# Designing a minibinder for a chagasin domain protein

The target was the proteinase inhibitor I42 chagasin domain-containing protein from Methanocella arvoryzae. Its binding site consisted mainly of strands and loops.

Target sequence: MYSNNNQNYNVKFMTTIAGLGSNGQVLEIHLRERLEIRLPESRISGYMWKYHEPGCPRLQLEDSDYREKGEARFTGLGERWWRFNAIATGECRLVFSLIRPWSAPSQEYFIVVRVS

Starting binder, 74 residues: SAEVARFVDIFPVNDEDLAGYKRRIPQLKRDLREARADGSADAREEAAELAELIPAMENFYRGLEAVFEERRRQ

The site included target strand residues P40, Y47, L77, L98 and Q107, and target loops R43–S45, E71–G76 and R100–S103. All structures and binding effects here were computed, not measured. Each trial mutated the best binder so far, called the current lead.

## 1. V4I, R24Y

Binder V4 in helix 1 grazed target F74 and T75, and binder R24 in helix 2 grazed target W102. Following both mutations, the complex showed greatly improved predicted binding, and this design became the current lead. Binder Y24 lay against target P101 and W102, while binder I4 made little contact. An aromatic ring plausibly suited proline and tryptophan, though neither mutation was tested alone.

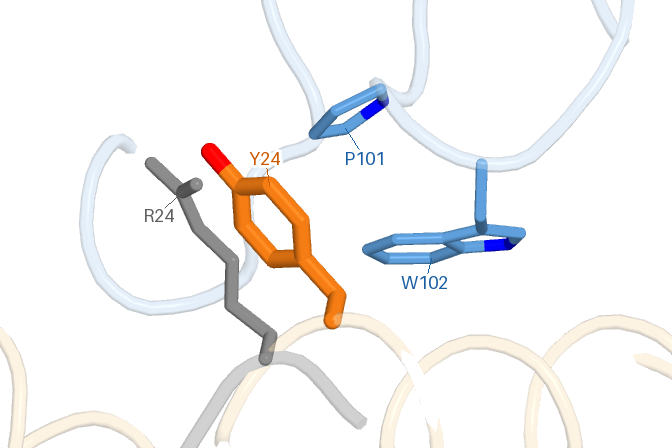
R24Y, with the old side chain gray, the new one orange, and target P101 and W102 blue. Each close-up shows one of several predicted models, with close polar atoms joined by dashes; the discussion ignores those that don't recur across predictions.

## 2. F11L, Y21T, L53M, A56W

Binder F11 in helix 1 sat among target P40, Y47, L77 and L98. Binder Y21 in helix 2 met target S45 and W102, and binder L53 and A56 in helix 3 met target I44. With these mutations, predicted binding was greatly weakened. No reliable pose emerged, so the cause remained uncertain, though losing aromatic rings may have contributed.

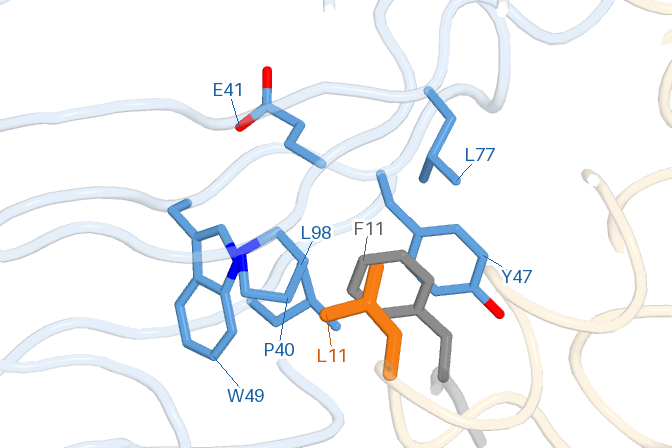
F11L beside target P40, Y47, L77 and L98.

## 3. V13F, A56D

Binder loop residue V13 skimmed target Y47, and binder A56 touched target I44. Following these mutations, the binder was predicted to bind less tightly. Binder F13 rested on target Y47, and binder D56 still met target I44. Placing a charge against that hydrophobic side chain was a possible cost.

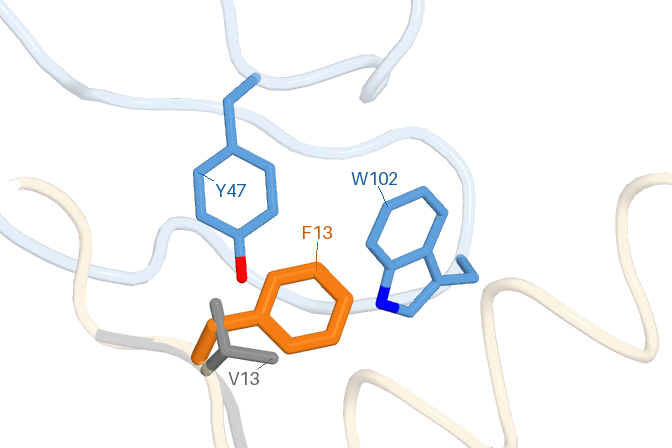
V13F beside target Y47 and W102.

## 4. S1W, Y21W

The binder's terminal S1 brushed target F74, while its Y21 touched target W102 and hydrogen-bonded to the target S45 backbone. When both became tryptophan, predicted binding declined. Binder W1 found no steady partner, and binder W21 kept only target W102. Losing the tyrosine's contacts may have mattered, although binder Y61 picked up a bond to the same backbone.

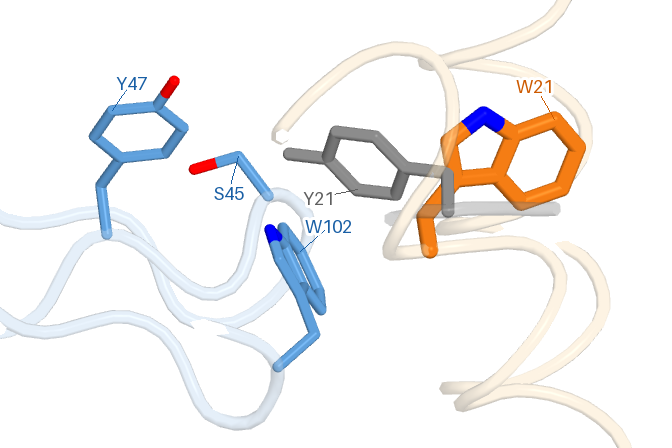
Y21W beside target S45, Y47 and W102.

## 5. P12R, V13F, D42E, F60L

In the binder's loop, the P12 backbone hydrogen-bonded to target Y47, which binder V13 skimmed. In helix 3, binder D42 had no steady contact, and binder F60 covered target I44, S45 and T75. Following these mutations, the complex was predicted to be far more stable, making this the current lead.

Binder R12 reached target Q107, and binder F13 spanned target Y47 and W102. Binder L60 kept target I44 and T75, while binder E42 stayed off the interface. Binder I10 and F11 also gained contacts on the target strands. Broader packing probably helped, but no single mutation could be credited.

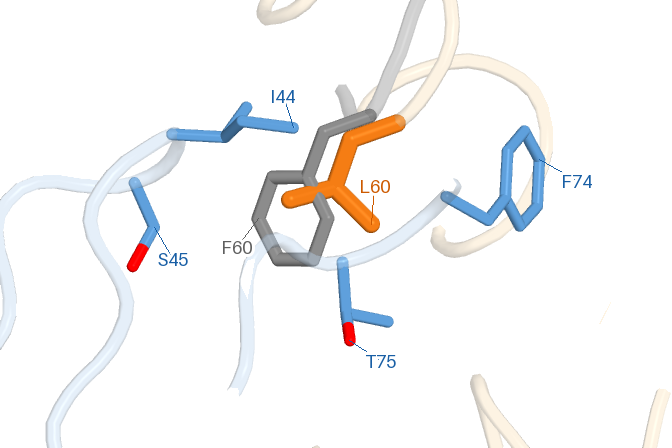
F60L beside target I44, S45, F74 and T75.

## 6. F11L, N59F

Binder F11 now contacted target P40, E41, S42, Y47, L77 and L98, and binder N59 in helix 3 touched target F74. Following these mutations, the complex showed severely impaired predicted binding. Binder F59 still met target F74, but binder L11 retained only a backbone hydrogen bond to target Q107. Leucine probably could not fill the ring's space.

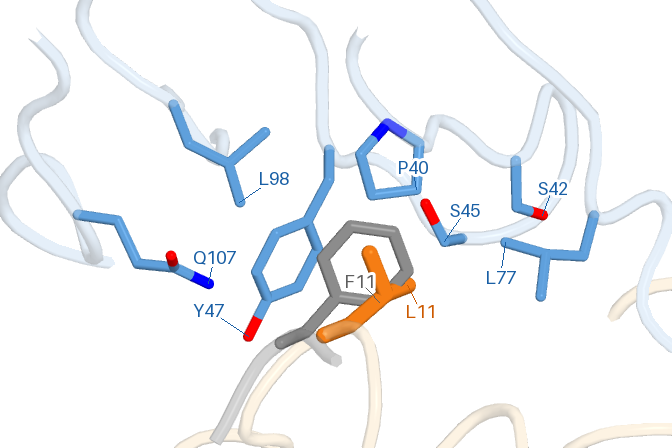
F11L beside target P40, Y47, L77, L98 and Q107.

## 7. F11A, L53K, M57F, N59A

Binder F11 occupied the target strands. In helix 3, binder L53 and M57 touched target I44, and binder N59 touched target F74. When these mutations were introduced, computed binding was sharply weakened. No dependable pose remained to inspect, but removing the ring and adding charge near an isoleucine were both plausible causes.

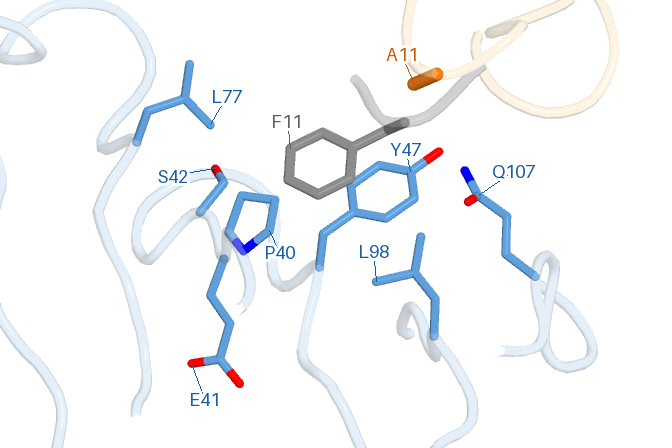
F11A overlaid on the earlier pose, with target P40, Y47, L77 and L98.

## 8. E3S, R6W, G20I, Y24F

In helix 1, binder E3 hydrogen-bonded to the backbone of target R73–T75, and binder R6 grazed target L77. In helix 2, binder G20 skimmed target W102, and binder Y24 touched target P101. Following these mutations, the binder was expected to bind far less tightly. Its placement was uncertain. Short, neutral serine may have been unable to replace glutamate's bonds.

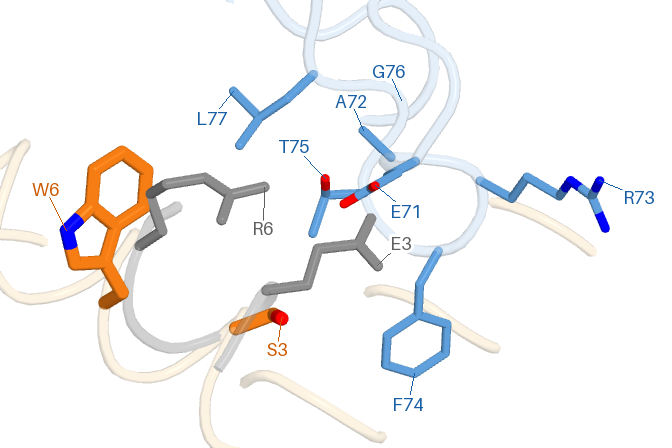
E3S and R6W overlaid on the earlier pose, with target E71–L77.

## 9. G20A

Binder G20 made only glancing contact with target W102. When alanine was introduced, predicted binding improved, and this design became the current lead. The added methyl group rested against the tryptophan, although binder D17 lost its hydrogen bond to that residue. Extra nonpolar contact and alanine's preference for helices probably outweighed the loss.

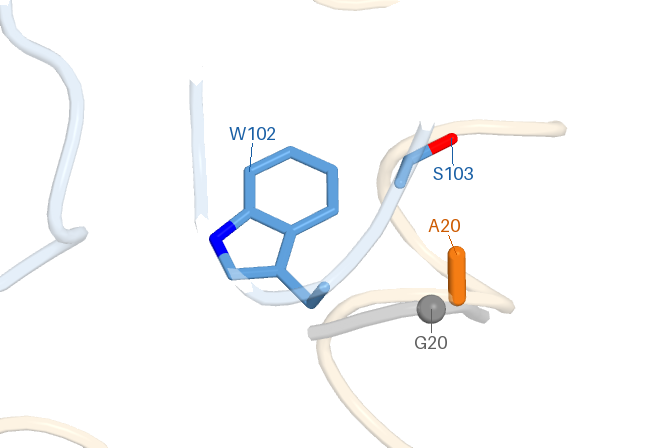
G20A beside target W102 and S103.

## 10. F7D, I10K

In helix 1, binder F7 contacted target S42, S45, Y47 and T75, and binder I10 contacted target P40 and L77. Following these mutations, the modelled complex was far less stable. No reliable pose emerged. Charged side chains were probably costly to bury where hydrophobic ones had sat.

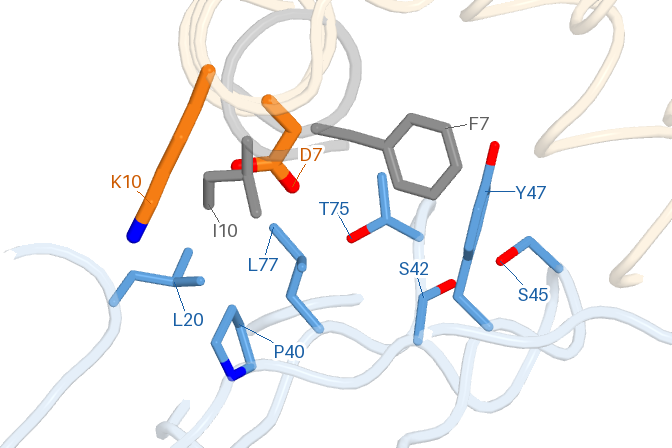
F7D and I10K overlaid on the earlier pose, with target P40, Y47, T75 and L77.

## 11. R12G, A20G, L28K, L60F

Binder R12 touched target Q107, binder A20 touched target W102, and binder L60 met target I44, S45 and T75. Binder L28 in helix 2 had no steady target partner. Following these mutations, the complex showed much poorer predicted binding.

Both glycines made only faint contact, binder K28 stayed off the interface, and binder F60 kept leucine's partners. Binder I10 and F11 lost some strand contacts. Undoing G20A probably contributed, and added flexibility may have loosened the fit.

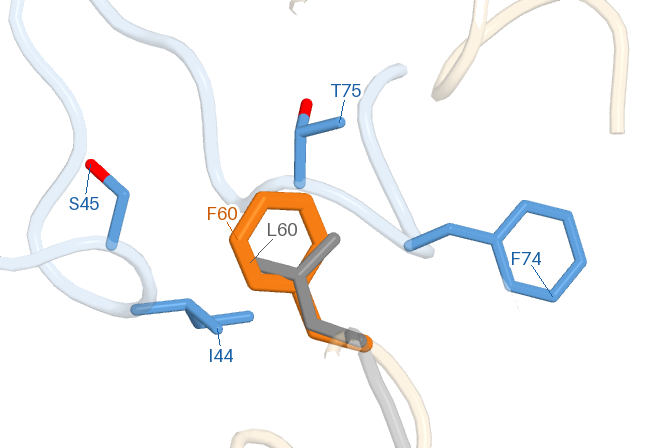
L60F beside target I44, S45, F74 and T75.

## 12. D17N

Binder D17 in helix 2 formed a salt bridge with target R100 and touched target W102. When asparagine was introduced, predicted binding was greatly weakened. Binder N17 hydrogen-bonded to target R100, while binder F7 and F13 lost contact with target Y47 and W102, respectively. Because asparagine is close to aspartate in size, the missing charge was the likely cause.

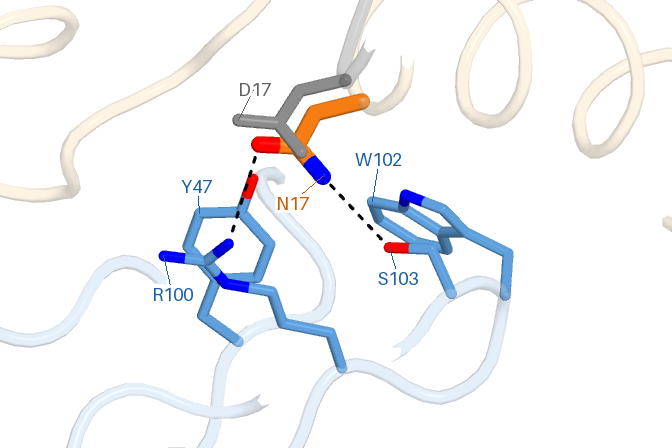
D17N beside target Y47, R100 and W102.

## 13. M57V, N59W

Binder M57 lay against target I44, and binder N59 now only brushed target F74. When these mutations were introduced, predicted binding declined steeply. Binder W59 gained contact with target F74, but binder V57 scarcely reached target I44. Valine's shorter reach and poorer fit in helices may have been responsible, though the bulky tryptophan could not be excluded.

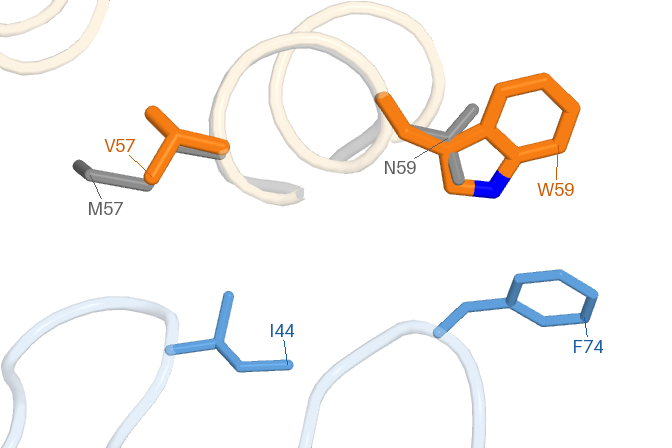
M57V and N59W beside target I44 and F74.

## 14. D17N, Y21M

Binder D17 paired with target R100, and binder Y21 rested on target S45 and W102. Following these mutations, the binder was predicted to bind far less tightly. Binder N17 hydrogen-bonded to target Y47 instead, and binder M21 merely grazed target I44 and R100. The lost salt bridge could have explained the decline, as in trial 12, leaving methionine's effect unclear.

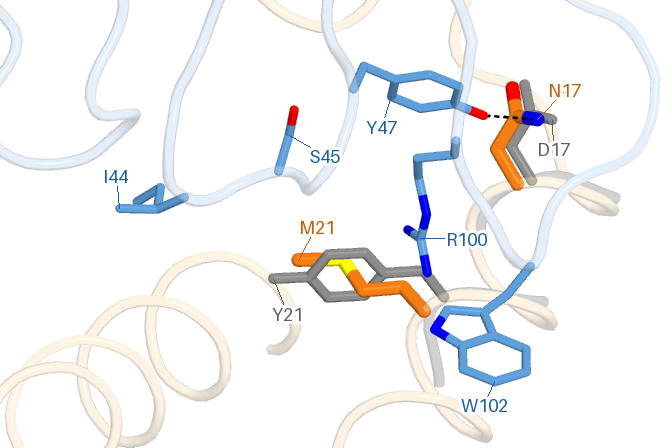
D17N and Y21M beside target S45, Y47, R100 and W102.

## 15. R6L, F11L

Binder R6 grazed target L77, while binder F11 sat against the target strands. When both became leucine, the modelled complex was much less stable. Binder L6 had no steady contact, and binder L11 touched the site only lightly. Together with trial 6, this suggested that position 11 needed the larger ring, although F11L was never tested alone.

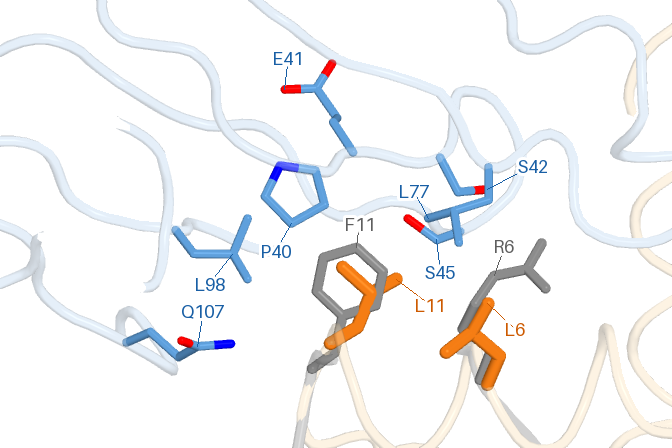
F11L and R6L beside target P40, L77, L98 and Q107.

## 16. S1G, E3S, I4S, Y24L

Binder S1 brushed target F74, binder I4 leaned on it, and binder E3 bonded to the same loop. Binder Y24 covered target P101 and W102. Following these mutations, the complex showed severely impaired predicted binding. The binder adopted another pose, with its G1, S3 and S4 disengaged and its L24 on target Y47. Loss of the loop hydrogen bonds may have allowed the shift.

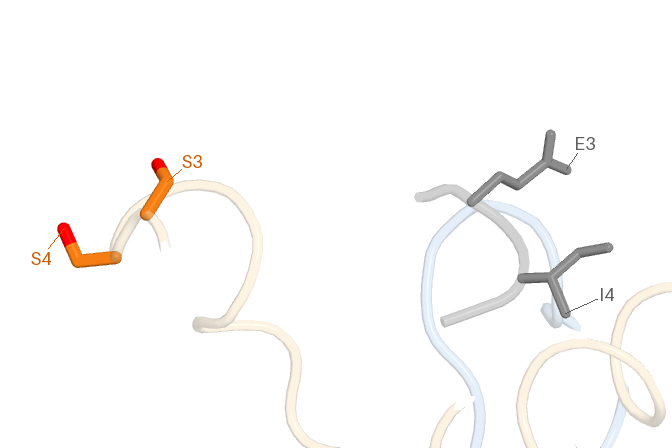
E3S and I4S, with the old binder overlaid on the new pose and no target residue close enough to draw.

## The final design and what the predictions favored

The best design came from trial 9 and was predicted to bind far better than the start. It carried V4I, P12R, V13F, G20A, R24Y, D42E and F60L.

Final binder: SAEIARFVDIFRFNDEDLAAYKRYIPQLKRDLREARADGSAEAREEAAELAELIPAMENLYRGLEAVFEERRRQ

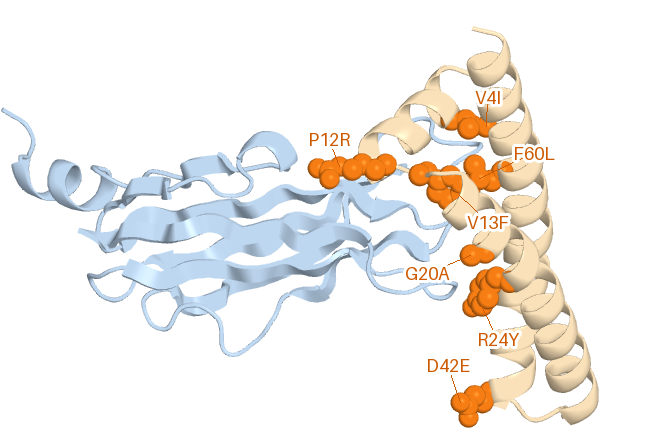
The final complex, with the target pale blue, the binder pale orange, and side chains changed from the start as orange spheres.

The predictions favored a hydrophobic binder face supported by acidic residues. Single mutations gave the clearest evidence: binder position 17 preferred negatively charged aspartate to asparagine opposite target R100, and position 20 preferred alanine to glycine against target W102.

Combined mutations suggested keeping binder E3 for the backbone of target R73–T75, and binder F7, I10 and F11 for packing on the target strands. Aromatic binder residues at 13, 21 and 24 surrounded target W102, while nonpolar binder L53, A56, M57 and L60 covered target I44.

Predicted binding fell in designs that removed the acid at binder position 3 or 17, shrank binder F11 or M57, replaced binder Y21, or put charges into the hydrophobic face.